# Minibinder substitutions against an actinomycete polyketide cyclase / dehydrase and lipid transport protein

Target sequence: MSHFEITRMTEIDAPLDRVHALVNTLREWERWSPWQDADPDMRQDYSGPASGEGATMHWAGNAKAGEGIMRIVSSAPHLIQVGLTFLKPFKAENTVAFTLEPLGAGEGAGANGDGTRVMWTMTGEQTWFERLMFRVMSMERRLAADFDKGLARLKAEAEAG

Starting minibinder: DEKEERERIMLVFMVMLLFLLERKKNGDVGEEFKEELKQFRDMVEYYYEEYFGEEVVELFLSL

Computed backbone of the complex, before any changes:
């Protein structure tokens, strides 16, 4: 098994609590997640709490969207951890973490000290087959681009209000 | 592009197949082999339906 990690970040001109709410509430992901584009008819079934630890979403879509389960496994003011279980095309498990850090005056987007730095990290363990696939298909680059798109949408959503 | 994508996926399948055949030839057919074989089959079935169709079938028949 081989460990992989992908981390992208952005700085958002919005309070930490606002950004946290958009990540901590799985239904809000429909507003900013890059993966909504894969299948506009994708089935998304929500269960458990509306937000925070235990909140769960099961998606099932076309061949590009696949099928899987997303569950918030822990939620704290500066760290939200999400478990991803892929079921199709083949079973895989990854861990997602959103790290939120308040920005002080002059640290970028937060001129009044109202800014938030967001890091989106995905980690997992790969068989050598999965590592080969990742390398040949440039999956790390593709996922990084998806994360950047999602973070830009999250920024726009949070800054709108 | 789509042609390049299919060629890369086929390369992955060829490497995976050769690896599995070598393990089977050497009698290495325990639980790890079974999981890898299942993963290989799942990947082939997924990409056959998405990208390859008759092209993949013709390739298998030529081997």
């Amino acid at each position: 098994m081989s460990h992989f990690e992908i981390t992208r970040m952005t700085e958002i001109d919005a309070p930490l609590d606002r950004v946290h709410a958009l990540v901590n509430t799985l239904r809000e992901w429909e507003r900013w997640s890059p993966w909504q584009d894969a299948d506009p008819d994708m089935r998304q079934d929500y269960s458990g709490p509306a937000s925070g630890e235990g909140a769960t979403m099961h998606w099932a879509g076309n061949a590009k969207a696949g099928e899987g389960i997303m569950r918030i496994v822990s939620s704290a003011p500066h760290l939200i951890q999400v478990g991803l279980t892929f079921l199709k095309p083949f079973k895989a498990e990854n861990t997602v973490a959103f790290t939120l850090e308040p920005l002080g005056a002059g640290e970028g987007a937060g001129a009044n000290g109202d800014g938030t730095r967001v890091m989106w990290t995905m980690t997992g363990e790969q068989t050598w087959f999965e590592r080969l696939m990742f390398r040949v298909m440039s999956m790390e680059r593709r996922l990084a681009a998806d994360f950047d798109k999602g973070l830009a949408r999250l920024k726009a959503e949070a800054e709108a209000g | 592009d789509e042609k390049e994508e299919r060629e890369r996926i086929m390369l992955v399948f060829m490497v995976m197949l050769l690896f599995l055949l070598e393990r089977k030839k050497n009698g290495d057919v325990g639980e790890e082999f079974k999981e890898e074989l299942k993963q290989f089959r799942d990947m082939v079935e997924y990409y056959y339906e998405e990208y390859f169709g008759e092209e993949v079938v013709e390739l298998f028949l030529s081997l």

All structures and binding effects described here are predicted by computation, not measured.

## Around the target's Phe90 and Phe129

Met16Ser, in the binder's first helix, is predicted to strengthen binding and becomes the running best. Serine touches the target's Phe129, as methionine did. The binder's Leu20 loses that ring, but its Gln39 gains it, and its Glu36 now contacts the target's Thr127 and hydrogen-bonds to the Trp128 backbone. The shorter side chain may let the second helix settle closer.

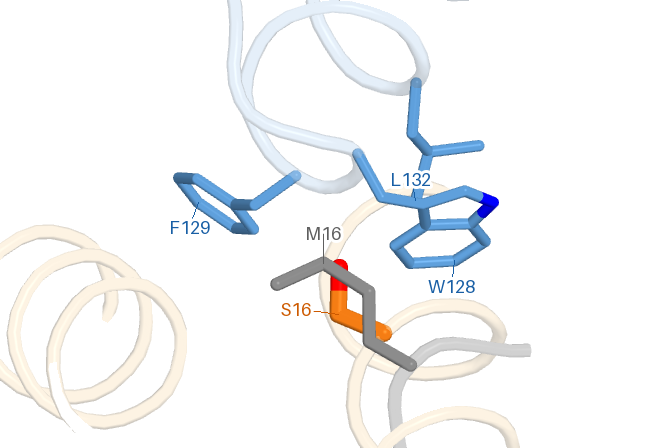
Met16Ser beside the target's Trp128, Phe129 and Leu132, with the old side chain gray, the new one orange and target residues blue. These views use one predicted model apiece and draw its polar contacts as dashes; the text goes by what most predictions agree on, which may be fewer bonds.

Asp42Ala, in the second helix, is predicted to weaken binding and is dropped. Aspartate rests against the target's Phe90, and alanine may be too short to replace it, though the mutant's placement is too uncertain to tell.

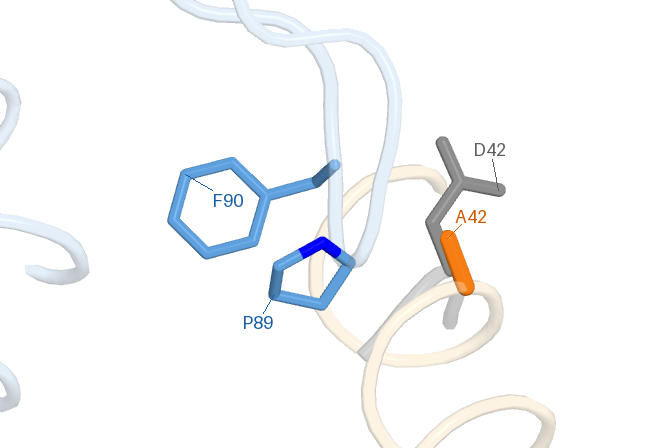
Asp42Ala with the target's Pro89 and Phe90.

Together, Phe19Ile and Phe40His are predicted to weaken binding greatly, and neither is kept. The binder's Phe19 lies against the target's Trp128, and its Phe40 against Phe129. The mutant has no reliable modelled position, and it cannot show which substitution is responsible.

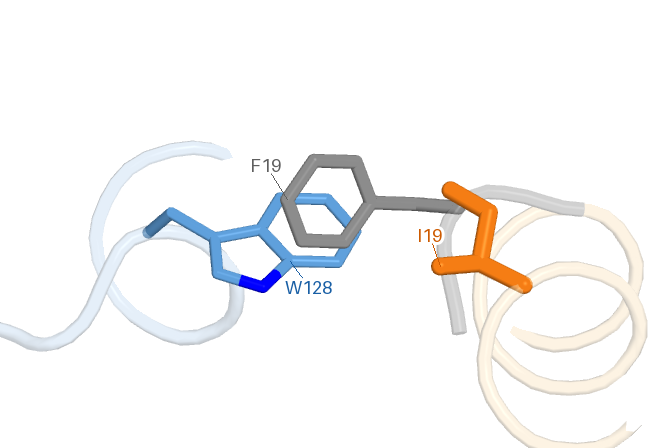
Phe19Ile with the target's Trp128.

Met43Ser is predicted to strengthen binding, giving a new running best. Methionine touches the target's Phe90 and Phe129, whereas serine keeps only Phe129. The binder's Val12 gains the target's Leu132, and its Gln39 trades a hydrogen bond to Glu130 for contact with Thr127. The benefit may lie in this resettling rather than in serine's own contact.

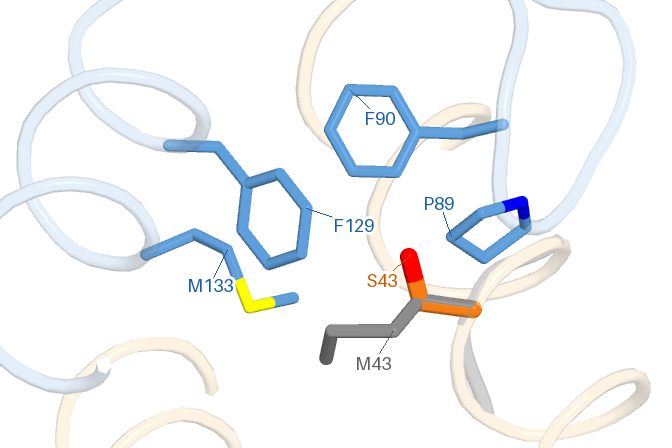
Met43Ser among the target's Pro89, Phe90, Phe129 and Met133.

With Phe40Met, binding is predicted to weaken, so phenylalanine stays. Both side chains reach the target's Phe129, but a flexible methionine probably fits that ring less well than another flat, rigid ring does.

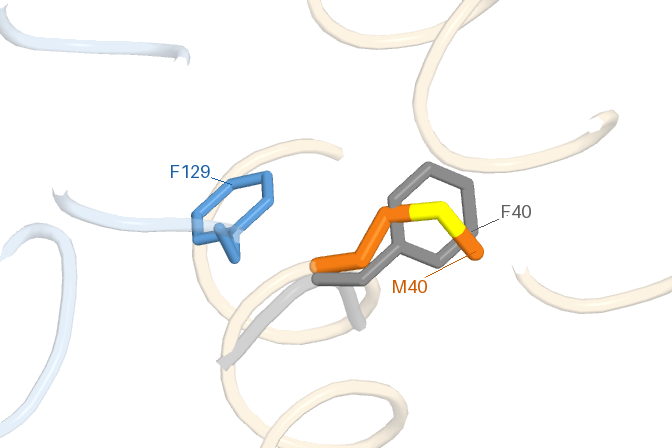
Phe40Met with the target's Phe129.

## Along the binder's second helix

Tyr46Leu is predicted to weaken binding sharply and is discarded. Tyrosine lies against the target's loop residues Ala63 and Pro89 and its strand residue Lys88, while hydrogen-bonding to the backbone of Asn62 and Ala63. Leucine cannot be placed with confidence, but it lacks both the ring and the hydroxyl, and either could matter.

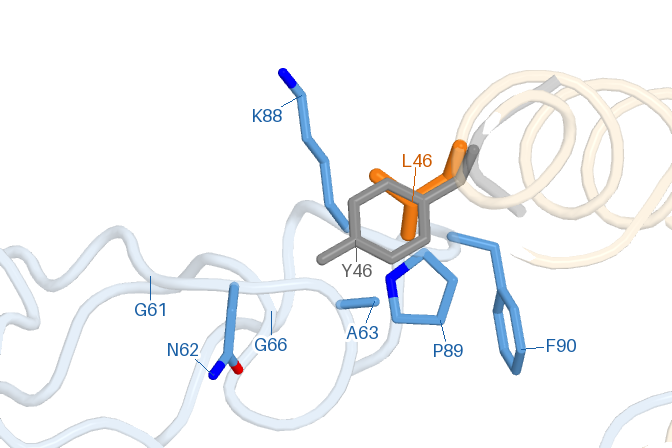
Tyr46Leu laid onto the earlier design's pose, near the target's Asn62, Ala63, Lys88 and Pro89.

Glu36Lys is also predicted to weaken binding greatly and is not kept. Glutamate touches the target's Thr127, Trp128 and Phe129 and hydrogen-bonds to the Trp128 backbone. A long, positive side chain may be hard to accommodate where this target helix begins, although the mutant yields no dependable arrangement to inspect.

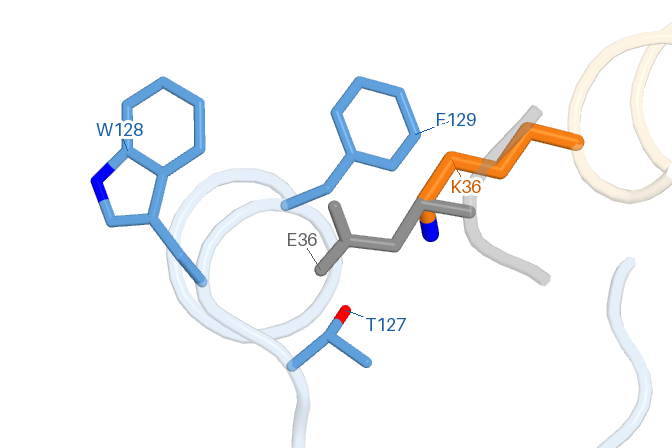
Glu36Lys with the target's Thr127, Trp128 and Phe129.

Ser43Tyr leaves predicted binding about the same, so the running best retains serine. Tyrosine reaches the target's Phe90 as well as Phe129. Elsewhere, the binder's Val12 swaps the target's Leu132 for Met137, while its Glu5 loses Met137 and its Glu50 loses Ala63. Gains and losses may cancel, and position 43 evidently has room for a large side chain.

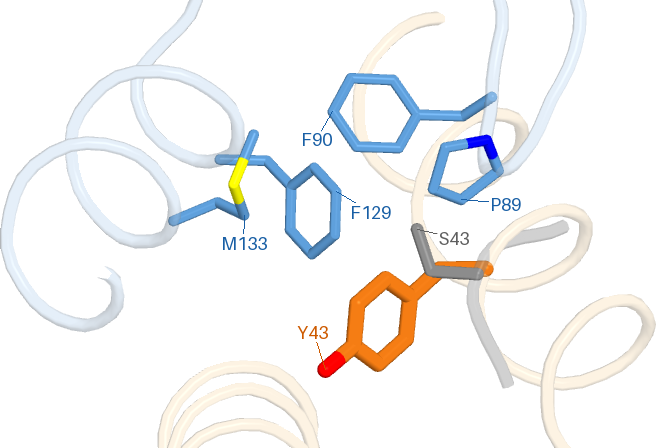
Ser43Tyr among the target's Pro89, Phe90, Phe129 and Met133.

The pair Glu35Lys and Glu36Ala is predicted to strengthen binding, and both enter the running best. Lys35 touches the target's Thr127, as glutamate did. Ala36 keeps only Trp128, giving up Thr127, Phe129 and the backbone hydrogen bond. The binder's Ser16, Leu20 and Arg23 now reach Trp128, while its Val15 loses that contact and its Gln39 loses one with Thr127. The tryptophan may nestle better between the binder's helices, but neither substitution can be credited alone.

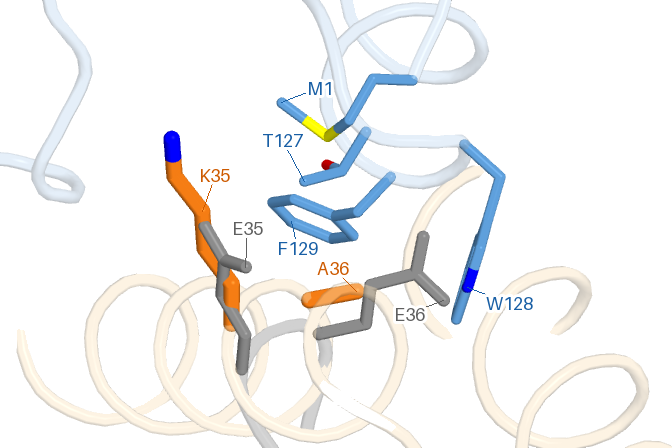
Glu35Lys and Glu36Ala with the target's Met1, Thr127, Trp128 and Phe129.

## Along the binder's first helix

On its own, Phe19Ile is predicted to strengthen binding and joins the running best. Isoleucine keeps the contact with the target's Trp128, perhaps with a closer fit. Farther away, an unfavorable approach between the binder's Arg8 and the target's Arg142, both positive, disappears. This casts suspicion on Phe40His in the earlier pair, although the surrounding binder residues have changed since then.

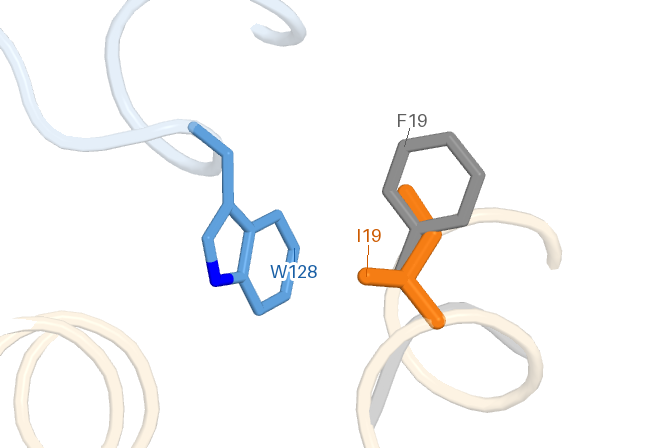
Phe19Ile with the target's Trp128.

Arg8Lys makes little difference to predicted binding, and arginine stays. Lysine still lies against the target's Val136 and Met137, but it loses the hydrogen bonds to Ser138 and the Val136 backbone and brings its charge near Arg142. The nonpolar stretch shared by both side chains may matter more than those bonds.

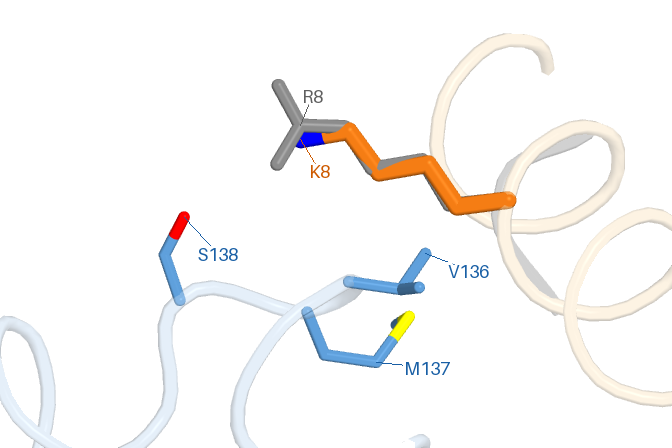
Arg8Lys with the target's Val136, Met137 and Ser138.

Predicted binding is essentially unchanged by Val15Ile, which is not carried forward. Either residue touches the target's Leu132, and the extra carbon finds no new partner.

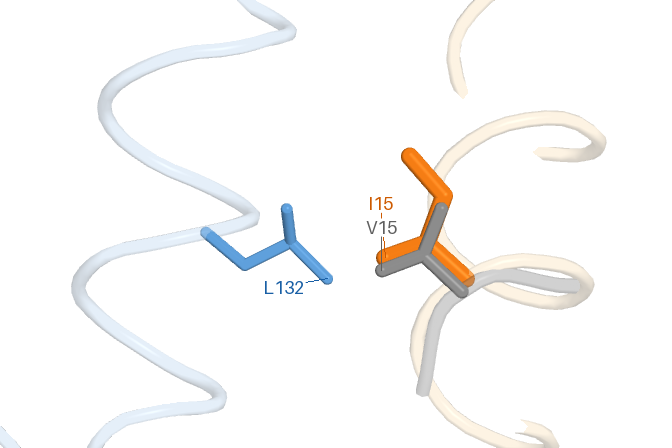
Val15Ile with the target's Leu132.

## The second helix and the target's loops

Tyr46Phe is about neutral for predicted binding, so the running best keeps tyrosine. Phenylalanine preserves the contacts with the target's Ala63, Lys88 and Pro89 but loses the backbone hydrogen bonds to Asn62 and Ala63. Set beside the leucine mutant, this suggests that the ring matters and the hydroxyl is dispensable.

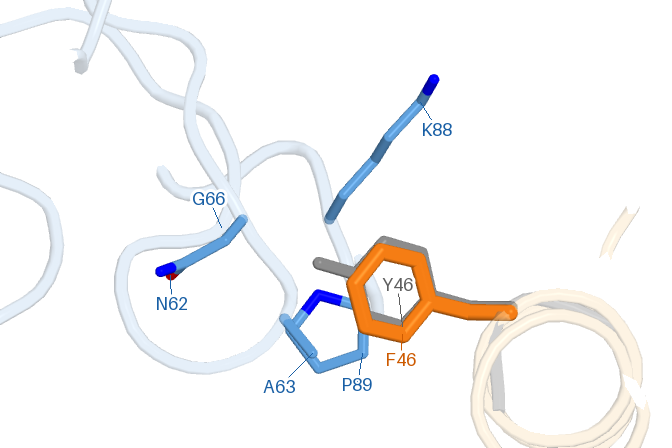
Tyr46Phe with the target's Asn62, Ala63, Lys88 and Pro89.

Ser43Asp is predicted to weaken binding severely and is set aside. Serine touches the target's Phe129, while the mutant's position is unresolved. Since both serine and tyrosine are accommodated, size is an unlikely cause. Burying a negative charge among nonpolar target residues is a more plausible one.

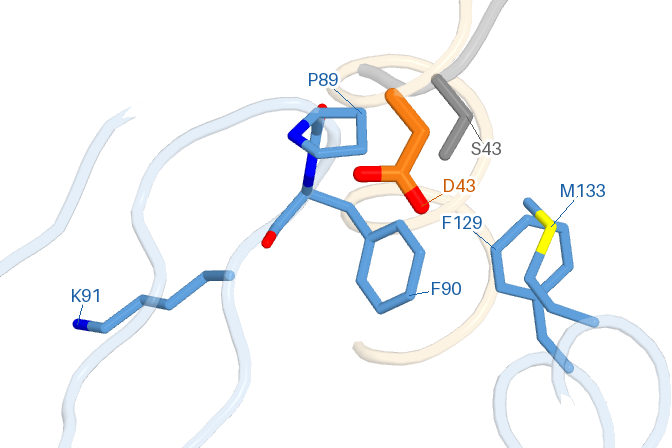
Ser43Asp laid onto the earlier design's pose, near the target's Phe90, Phe129 and Met133.

Glu32Val, too, is predicted to weaken binding greatly, and glutamate stays. It touches the target's Met1, Thr127 and Trp128 and hydrogen-bonds to the backbone of Met1 and Trp128. Valine's side chain cannot form such bonds and suits a helix less well. Either could explain the result, but the modelled complex is too uncertain to decide.

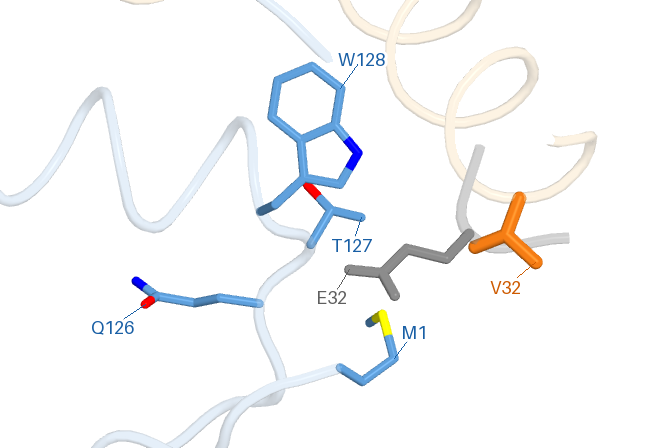
Glu32Val laid onto the earlier design's pose, near the target's Met1, Thr127 and Trp128.

For Tyr46Ile, binding is predicted to weaken markedly, and the running best stands. No trustworthy placement emerges. Like leucine, isoleucine is hydrophobic but probably lacks the reach and flat face with which tyrosine spans the target's Ala63, Lys88 and Pro89.

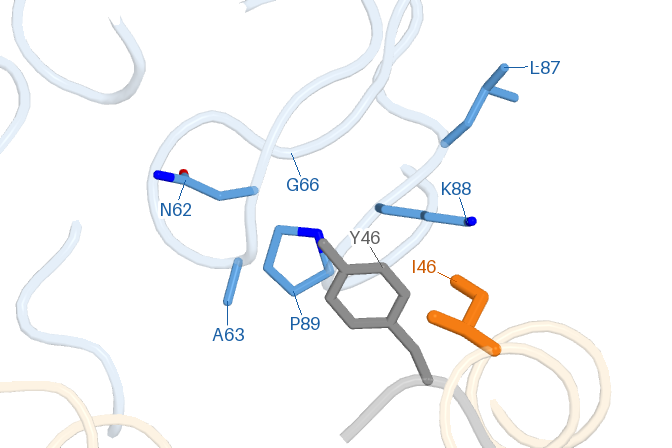
Tyr46Ile with the target's Asn62, Ala63, Lys88 and Pro89.

Asp42Leu is predicted to weaken binding by a wide margin and is dropped. Leucine keeps the contact with the target's Phe90, and the binder's Leu11 and Ser43 gain Val136 and Pro89, respectively. However, the binder's Glu32 loses the target's Met1 and Thr127, and its Arg8 again approaches Arg142. With alanine also unfavorable, aspartate's polarity may help position the helix, though its own contact does not explain the preference.

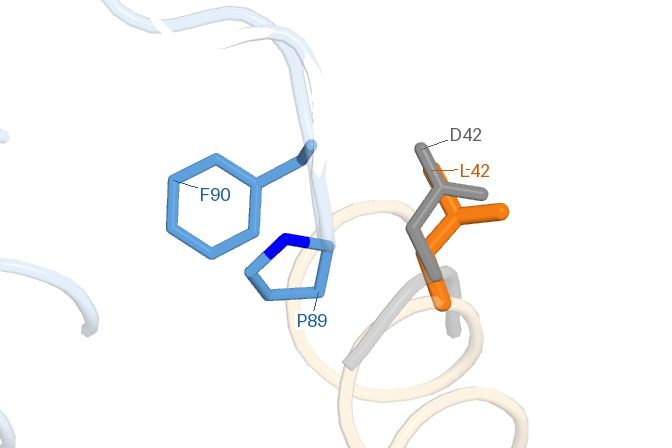
Asp42Leu with the target's Pro89 and Phe90.

Tyr46Asp is predicted to weaken binding greatly and is not adopted. Aspartate keeps the target's Lys88 and forms a salt bridge with Lys91, but loses Asn62, Ala63 and Pro89. The whole binder shifts: its Glu5 meets the target's Lys64 and its Ile9 meets Pro89 and Phe90, while its Arg8 loses contacts with Val136 and Ser138 and its Val12 loses Leu132. The salt bridge apparently cannot make up for the missing ring.

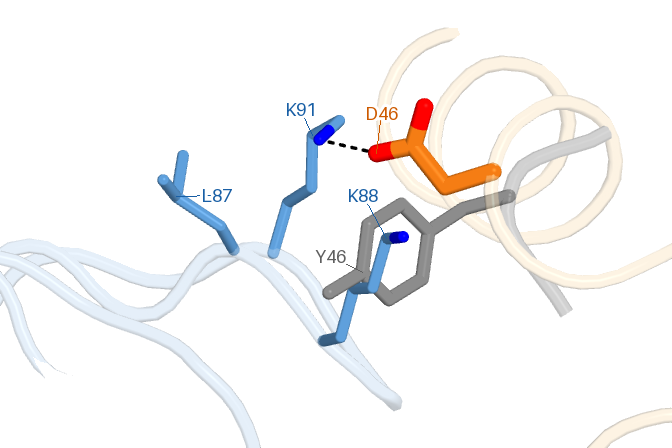
Tyr46Asp with the old binder laid onto the new pose, near the target's Leu87, Lys88 and Lys91.

## The interface as a whole

The best design carries Met16Ser, Phe19Ile, Glu35Lys, Glu36Ala and Met43Ser. It is predicted to bind far more strongly than the starting minibinder, through a confidently modelled interface.

Final sequence: DEKEERERIMLVFMVSLLILLERKKNGDVGEEFKKALKQFRDSVEYYYEEYFGEEVVELFLSL

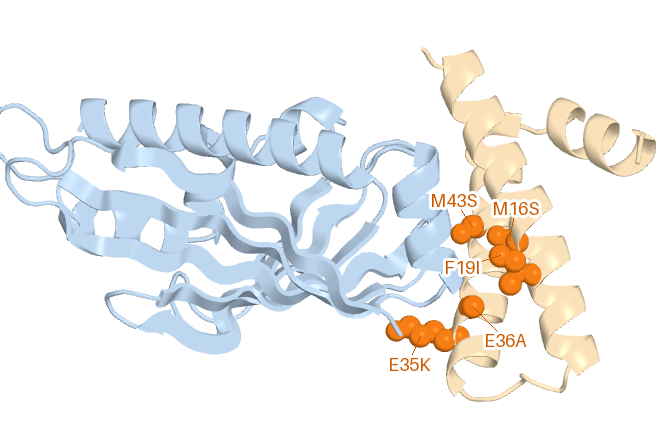
The final complex, with the target pale blue, the binder pale orange and side chains that differ from the start as orange spheres.

The predictions favor a binder that encloses the target's Trp128 and Phe129 between two helices. On the binder, that means serine at 16, isoleucine at 19, phenylalanine at 40, and alanine at 36 paired with lysine at 35. Glu32 appears to secure the edge of this patch through hydrogen bonds to the target's backbone.

Toward the target's Ala63, Pro89 and Phe90, the predictions favor an aromatic ring at binder position 46, aspartate at 42 and an uncharged serine or tyrosine at 43. Along the target's Leu132 to Met137, position 8 accepts arginine or lysine, and position 15 valine or isoleucine. The binder's Glu5, Ile9, Val12 and Gln39 also contribute modelled contacts but remain untested.

The substitutions to avoid, by these predictions, are those that remove the ring at 40 or 46, put lysine at 36 or aspartate at 43, or trade Glu32 or Asp42 for a nonpolar side chain.